# A nanobody against a Richelia phosphotransferase

The surface this nanobody covers, on a phosphotransferase from an unclassified Richelia, is a helical face bordered by loops and the end of the chain. It presents aromatic side chains among acidic and basic ones.

Target sequence: MAKATTDLSPCLKPGACVSLSGQWELPQNFVRPIYDENRLNTALQALYPAVSNGLISIEHYHLLTTATQKIKKVMQSLETVQNWGLIHADLHEANYLFHNEQIRPIDFSRCGFGYYLYDIAQSIDHLIPQVRTSFFEGYQTIRNLPANYLQITEGFSIMASLEVFAFHANNPQQHQWLSDTVQYVAQKHVPKYLEDNSFLLDIY

Starting nanobody: EVKLVESGGGLVQPGGSLRLSCAASGSILIFKFIGWYRQTPGKQRDLVADISRGDSTDYGDSVKGRFTISRDNTKNTVYLQMNSLKPEDTAVYYCYGVKPGFEFYWGQGTQVTVSS

A model of the two together, with the target as the first chain:
């Protein structure tokens, strides 16, 4: 248990994406996504047609909008030298392989530039709170965390959710799941985030 | 896989009371939240009430003070006591549970009709 938790932390460092990128020649016009304020705004805007169609309530959309305003303020306050770089941007548990007791990220198709804690937010979503705590302890052995890292990670968890909502916004097969999940995030995560009450490390 | 089955729906006069039950086929403690949503035709499901693993409760604004959620962990059952019912409470009521990772579980739904 403790050994597996420690092994997870080193395998999620940002260098893994850069290392894989260095194995192939970069095109002269190589362009990667930037996971910044503009991308966050674009994801939120992409969701609005679902409000117009009655799939998502305007009240929940307003809550998400308020959350993005706070996330943007956090981004503006972050020191980029220590917190920004090349990220995987899709580091959920389905994109890991176990090989020789090491976790190896796969599927770098969404790799781009962003905040390291954005990758962390996606990587720990499936974990229980005790394991999430151990994850941050392991991560700190290789990279410093800002003092308010929990609040930052929770904001990026909501940002990652918005990215998924935007991806599915025009997929009729996912409309019920989208409706349920937007409502859940707006009602259970956003209020806690806005009040600086933890939702990632709460023990239930 | 845990199944959720509602009972206790029906026809009731305005001002009346009704108690819904949701029986789970396994432990309800696997859920971060368990409770009730309702849906009227043409609208999305709205939260009615839920209860966290740690007994924290949440209620929709329109039912606060009239509805009470409770649970019995030994029977793996969640209850919704609905008092002072109004025609606006007419809906299909769904039991729901959610596990980490947005893994939702829904019952079949039970009809509640508040009419003279």

At the outset, binder F33, V98, F102 and F104 gather around target Y184, while binder D50 and D58 form salt bridges with target K188. Numbering is sequential along each chain and follows no antibody scheme.

All structures and outcomes here are computed, so gains and losses reflect predictions about the interface and not measured affinities. Every mutation is in the binder, and each mutant is compared with the parent, the best design so far.

## 1. Positions 33, 96 and 102

The mutant carries F to T at position 33, Y to F at position 96 and F to S at position 102. In the parent, F33 rests against target Y184 and K188, Y96 has no stable partner, and F102 meets target W177, T181, Y184, V185 and H189.

The predicted loss is large, and the parent stays. The mutant cannot be placed reliably on the target. Trading interface rings for small polar groups probably removes nonpolar packing, though no single mutation can be blamed.

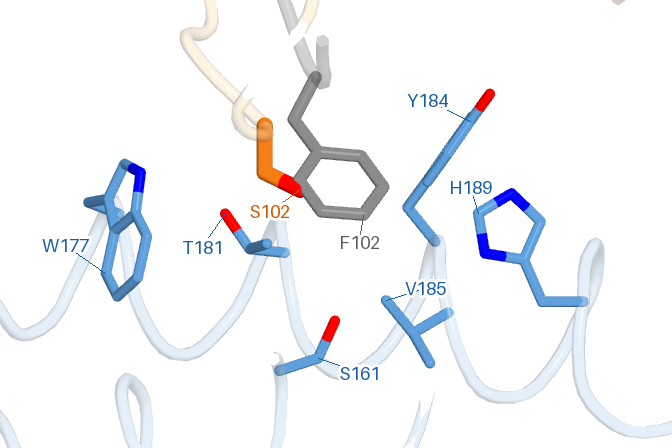
F to S at position 102, with the old side chain gray, the new one orange, and target residues including W177, Y184 and H189 blue. In every panel, a dashed line is a polar contact in that particular model; the discussion ignores those that don't recur across predictions.

## 2. Positions 50 and 58

D to S at position 50 and D to W at position 58 replace the CDR2 aspartates that pair with target K188.

Together they are expected to hurt badly, and both are dropped. No dependable binding geometry emerges. Neither replacement is charged, so the lysine plausibly loses its compensation, and the bulk of tryptophan may add to the cost.

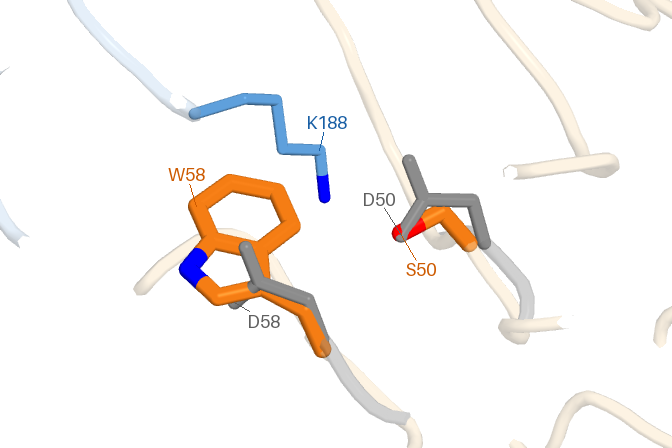
D to S at position 50 and D to W at position 58 beside target K188, with the mutant laid onto the parent's pose.

## 3. Positions 53, 58 and 104

Here R to Q at position 53 joins D to Y at position 58 and F to L at position 104. R53 lies against target Y204, D58 pairs with target K188, and F104 covers target D180, T181 and Y184.

A large predicted loss leaves the parent in place. The modelled complex is too uncertain to read. A missing salt bridge, reduced packing or both could be responsible.

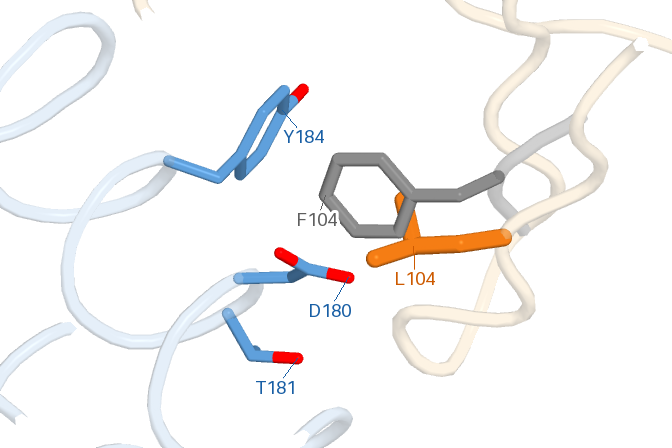
F to L at position 104, with target D180, T181 and Y184.

## 4. Positions 53 and 56

CDR2 receives R to Y at position 53 and S to R at position 56. R53 leans on target Y204, whereas S56 makes no lasting contact.

The result is a predicted gain, and this mutant becomes the parent. Y53 only grazes target I203 and Y204. R56 forms a salt bridge with target D202 and lies against Y204, despite the like charge of target K192 nearby. Binder G54 also gains a main-chain hydrogen bond with target Y204. A better hold on the target's tail is the likely benefit, though the mutations are not tested separately.

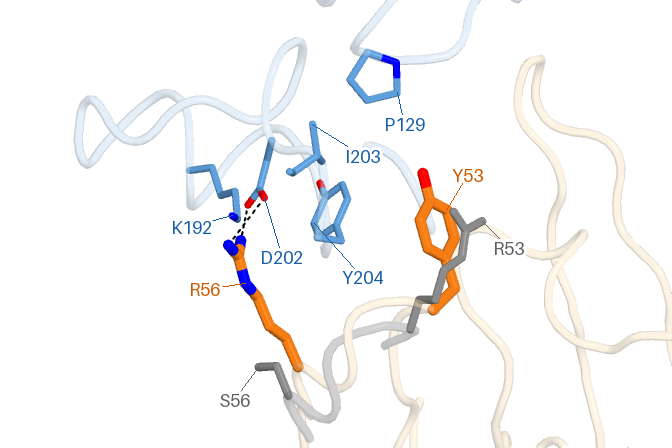
R to Y at position 53 and S to R at position 56, with target K192, D202, I203 and Y204.

## 5. Position 104

F to M at position 104 puts a flexible chain in place of the ring that covers target D180, T181 and Y184.

The mutation is expected to hurt and is not kept. Methionine reaches the same residues, but contacts shift elsewhere. Binder K32, F33 and S52 lose their packing against target Y204, while new contacts include a hydrogen bond from binder K32 to target H189. The rigid ring may help set how the whole nanobody sits.

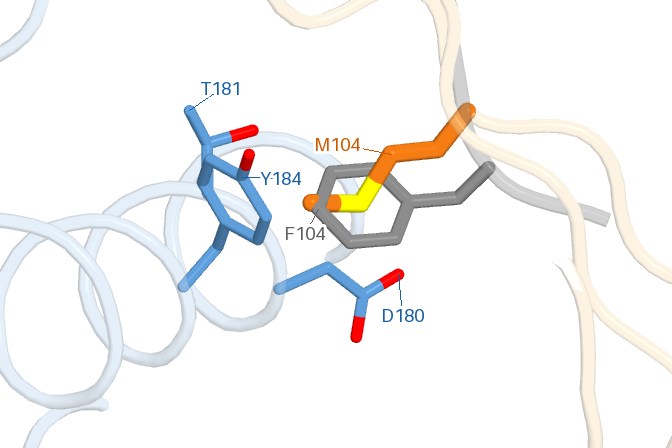
F to M at position 104, with target D180, T181 and Y184.

## 6. Position 103

E to R at position 103 reverses the charge of a CDR3 residue that has no persistent contact with the target.

A predicted gain follows, and R103 is carried forward. The arginine finds no steady partner either, so direct contacts do not explain the result. A longer-range electrostatic effect is one possibility.

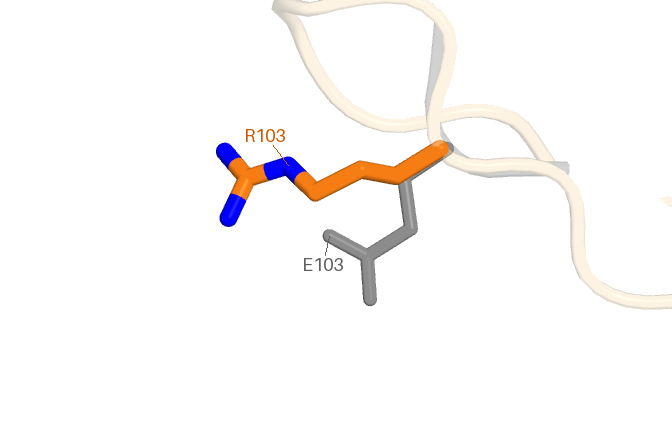
E to R at position 103, with no target residue near enough to draw.

## 7. Position 102

F to I at position 102 substitutes a smaller, branched hydrophobic group for the ring that meets target W177, T181, Y184, V185 and H189.

The predicted gain is large, and I102 enters the parent. Isoleucine covers a narrower patch, target T181 and Y184. Meanwhile binder G101 gains a main-chain hydrogen bond with target D125, and binder R45 a salt bridge with target D180. The compact side chain probably lets CDR3 and the framework settle more favorably while preserving nonpolar contact.

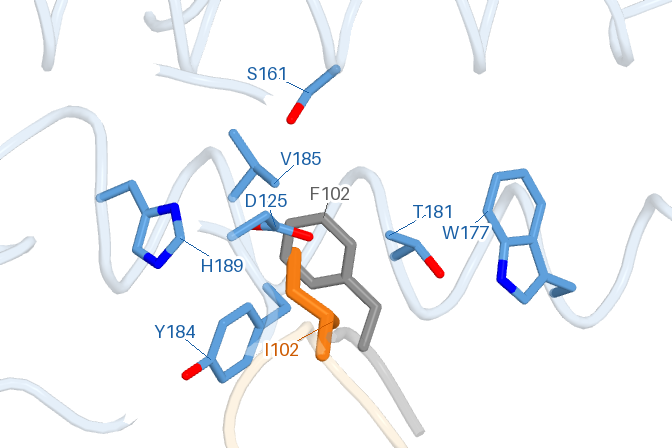
F to I at position 102, with target residues including D125, W177, T181 and Y184.

## 8. Positions 56, 96 and 100

This mutant combines R to H at position 56, Y to E at position 96 and P to V at position 100. R56 engages target D202 and Y204, Y96 brushes target K188, and P100 sits against target I128.

The combination is expected to hurt severely and is discarded. Its placement on the target is unresolved. Losing the proline's constraint or adding a charge at the base of CDR3 could disturb the loop, but the contributions cannot be separated.

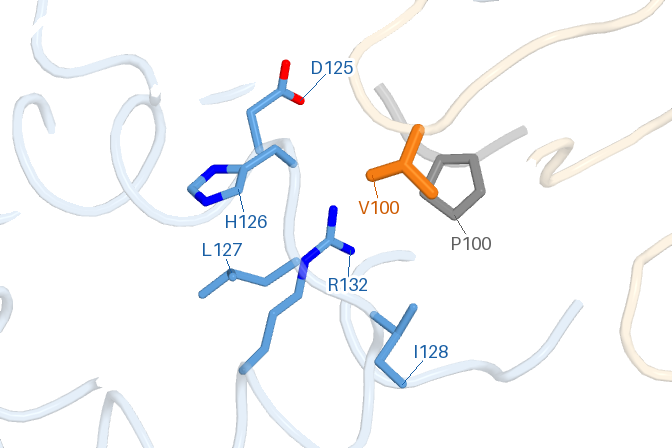
P to V at position 100, with target D125, H126, L127, I128 and R132.

## 9. Position 101

G to S at position 101 adds a side chain where the binder's backbone hydrogen-bonds to that of target D125.

This small addition brings a large predicted loss, so glycine stays. Serine touches target H126, but the backbone bond disappears. So do the salt bridge from binder R45 to target D180 and the packing of binder I102 on target T181. The close approach seems to need glycine's small size or its conformational freedom.

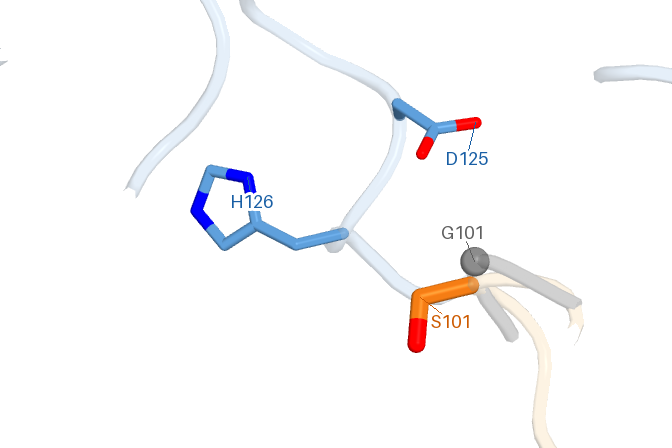
G to S at position 101, with target D125 and H126.

## 10. Positions 50 and 101

D to E at position 50 lengthens an acidic partner of target K188, and G to Y at position 101 places a ring at the backbone contact with target D125.

Neither is retained, as the predicted loss is large. No trustworthy pose is found. Given the serine result, crowding at position 101 is a reasonable suspect, and the effect of glutamate alone remains unknown.

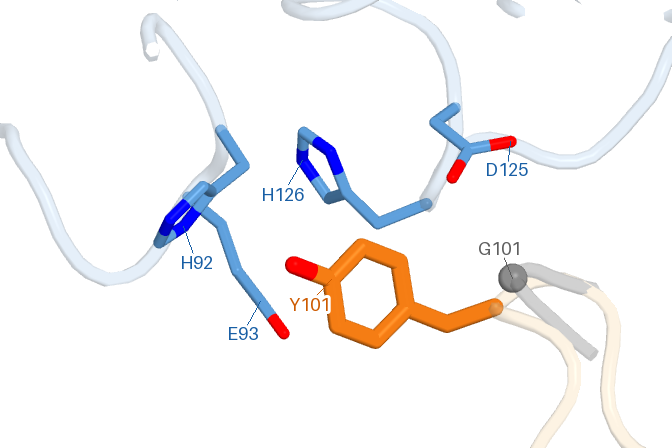
G to Y at position 101, with target H92, E93, D125 and H126.

## 11. Positions 33, 53 and 56

The mutations are F to Y at position 33, Y to R at position 53 and R to T at position 56. F33 contacts target Y184 and K188, and Y53 skims target I203 and Y204. R56 engages target D202 and Y204, close to target K192.

The set is expected to help and becomes the parent. Y33 keeps the ring's contacts, the restored R53 hydrogen-bonds to the backbone of target I203 and rests on Y204, and T56 has no regular partner. Binder K32 now pairs with target D202 and bonds to the backbone of target Y204, although it too lies near target K192. This handover may give a better grip on the tail, but the credit belongs to the set.

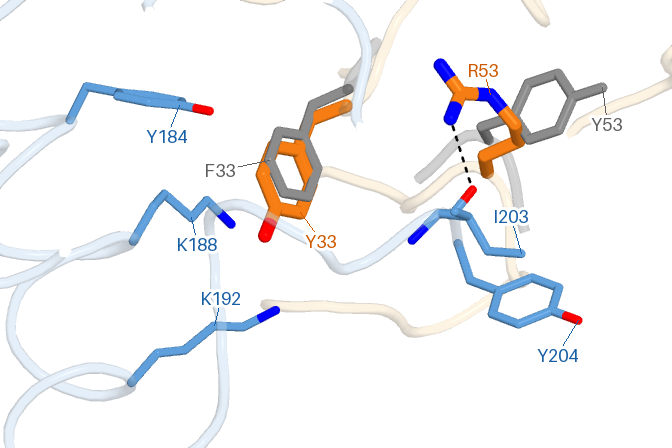
F to Y at position 33 and Y to R at position 53, with target Y184, K188, K192, I203 and Y204.

## 12. Positions 52 and 101

S to W at position 52 accompanies G to A at position 101. S52 lightly touches target Y204, and G101 bonds to the main chain of target D125.

The pair gives a large predicted loss and is set aside. With no reliable complex to inspect, the cause is uncertain. Tryptophan may crowd the tail, and even a methyl group may be too much at position 101.

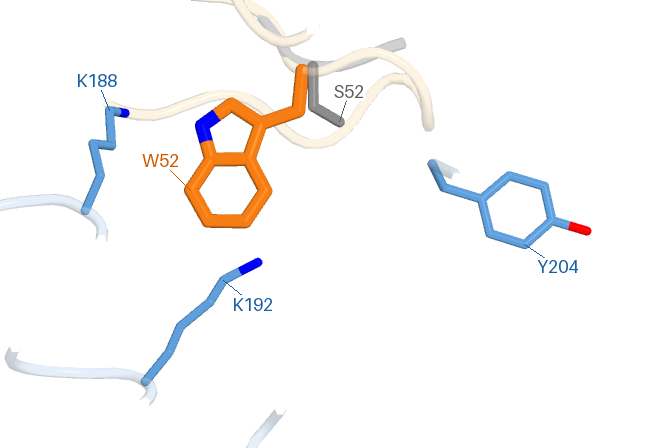
S to W at position 52 near target K188, K192 and Y204, with the mutant laid onto the parent's pose.

## 13. Positions 52 and 104

S to T at position 52 and F to V at position 104 introduce beta-branched side chains. S52 sits at the edge of target Y204, while F104 spans target D180, T181 and Y184.

These mutations are expected to hurt greatly, and the parent stands. The mutant has no well-defined position on the target. Valine may be too short to replace the ring, in keeping with the methionine result, although threonine could contribute.

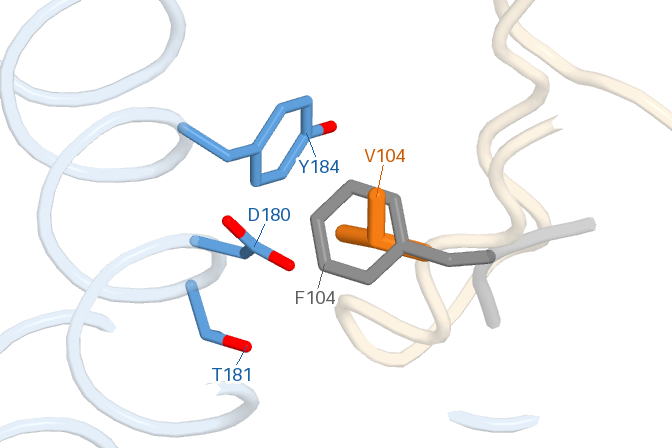
F to V at position 104, with target D180, T181 and Y184.

## 14. Positions 101 and 103

G to S at position 101 is paired with R to L at position 103. G101 holds the backbone of target D125, and R103 now just reaches target H126.

The predicted loss is large, and neither mutation is kept. Serine again exchanges the backbone bond for contact with target H126, while leucine has no stable partner. Binder P100 leaves target I128, and binder I102 leaves target T181. The resemblance to mutant 9 suggests that serine could account for much of the damage.

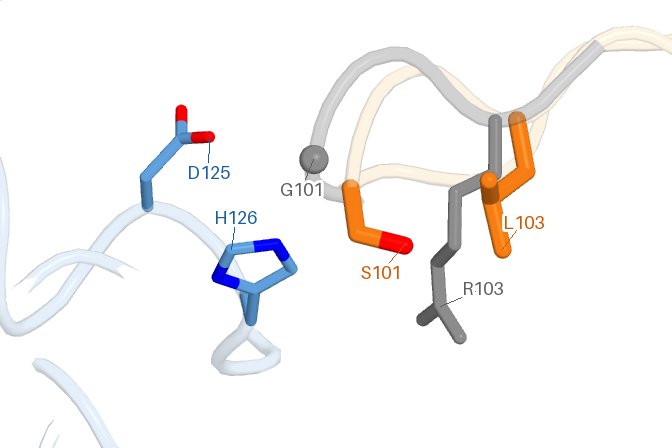
G to S at position 101 and R to L at position 103, with target D125 and H126.

## 15. Position 100

P to K at position 100 replaces the small ring resting on target I128 with a long, charged chain.

Lysine is expected to hurt substantially, so proline remains. No convincing binding arrangement is obtained. Proline restricts its own backbone, and removing it may loosen the turn that presents binder G101 to the target. A charge may also be poorly suited to a nonpolar neighbor.

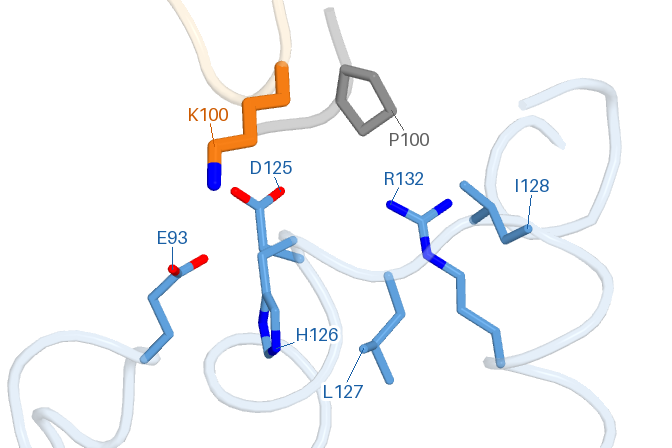
P to K at position 100, with target residues including D125, H126, I128 and R132.

## 16. Position 96

Y to D at position 96 puts an acid where tyrosine makes only glancing contact with target K188.

The outcome is a predicted loss, and tyrosine is retained. Aspartate forms no lasting contact with the lysine or any other target residue. The contacts explain little here, though the ring may support the base of CDR3.

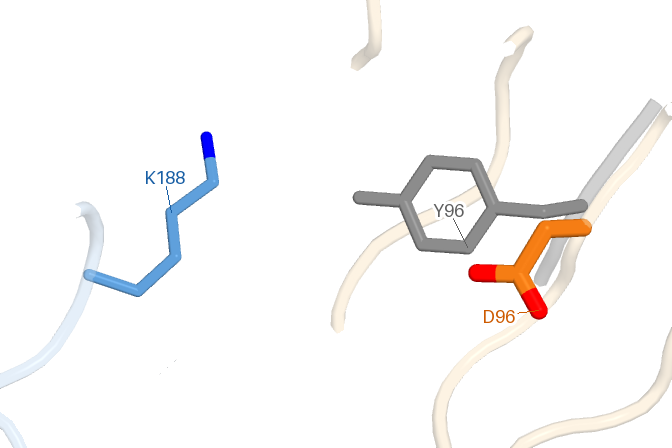
Y to D at position 96, with target K188.

## 17. Position 100

P to L at position 100 offers a larger nonpolar side chain where proline meets target I128.

A large predicted loss keeps the parent unchanged. Leucine touches both H126 and I128 of the target, but binder K32 loses its salt bridge with target D202 and its hydrogen bond to target Y204. Since lysine also fares poorly, proline's control of loop shape probably matters more than nonpolar contact alone.

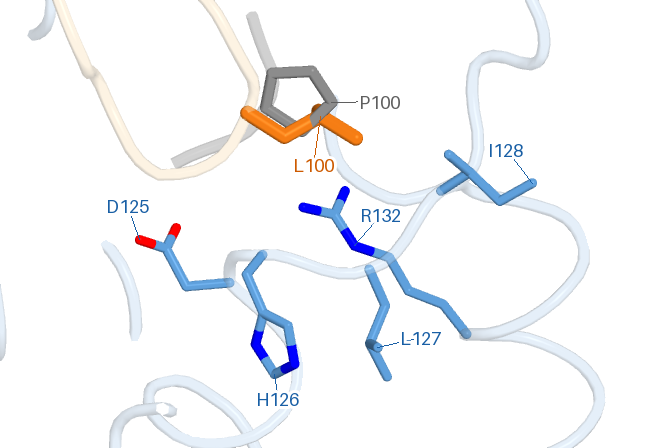
P to L at position 100, with target D125, H126, L127, I128 and R132.

## The resulting design

The best design overall is mutant 11: EVKLVESGGGLVQPGGSLRLSCAASGSILIFKYIGWYRQTPGKQRDLVADISRGDTTDYGDSVKGRFTISRDNTKNTVYLQMNSLKPEDTAVYYCYGVKPGIRFYWGQGTQVTVSS

Relative to the start, it carries F to Y at position 33, S to T at position 56, F to I at position 102 and E to R at position 103. Position 53 has returned to arginine. The overall predicted gain is large, and the interface is modelled with confidence.

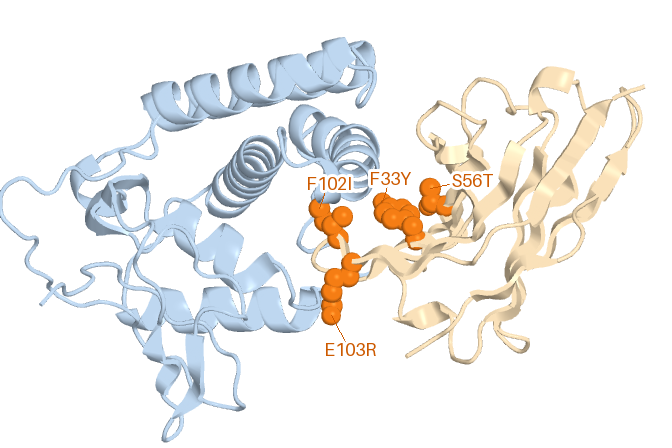
The whole final complex, with the target pale blue, the binder pale orange and the side chains that differ from the start as orange spheres.

## What this target wants from a binder

Around target Y184, the predictions favor a fitted nonpolar cover from the binder: an aromatic ring at position 33, valine at 98, compact isoleucine at 102 and phenylalanine at 104. Complementary charges border this patch, with binder D50 and D58 facing target K188 and binder R45 facing target D180. The aspartates are changed only in combinations, so their individual worth is uncertain.

At the target's tail, the favored arrangement has binder K32 pairing with target D202 and binder R53 engaging target I203 and Y204. In CDR3, the predictions favor proline at 100 against target I128, glycine at 101 against the backbone of target D125, and arginine over glutamate at 103.

The predictions argue against adding a side chain at binder position 101, replacing the proline at 100, giving up the ring at 104, placing an acid at 96, or removing both acidic partners of target K188.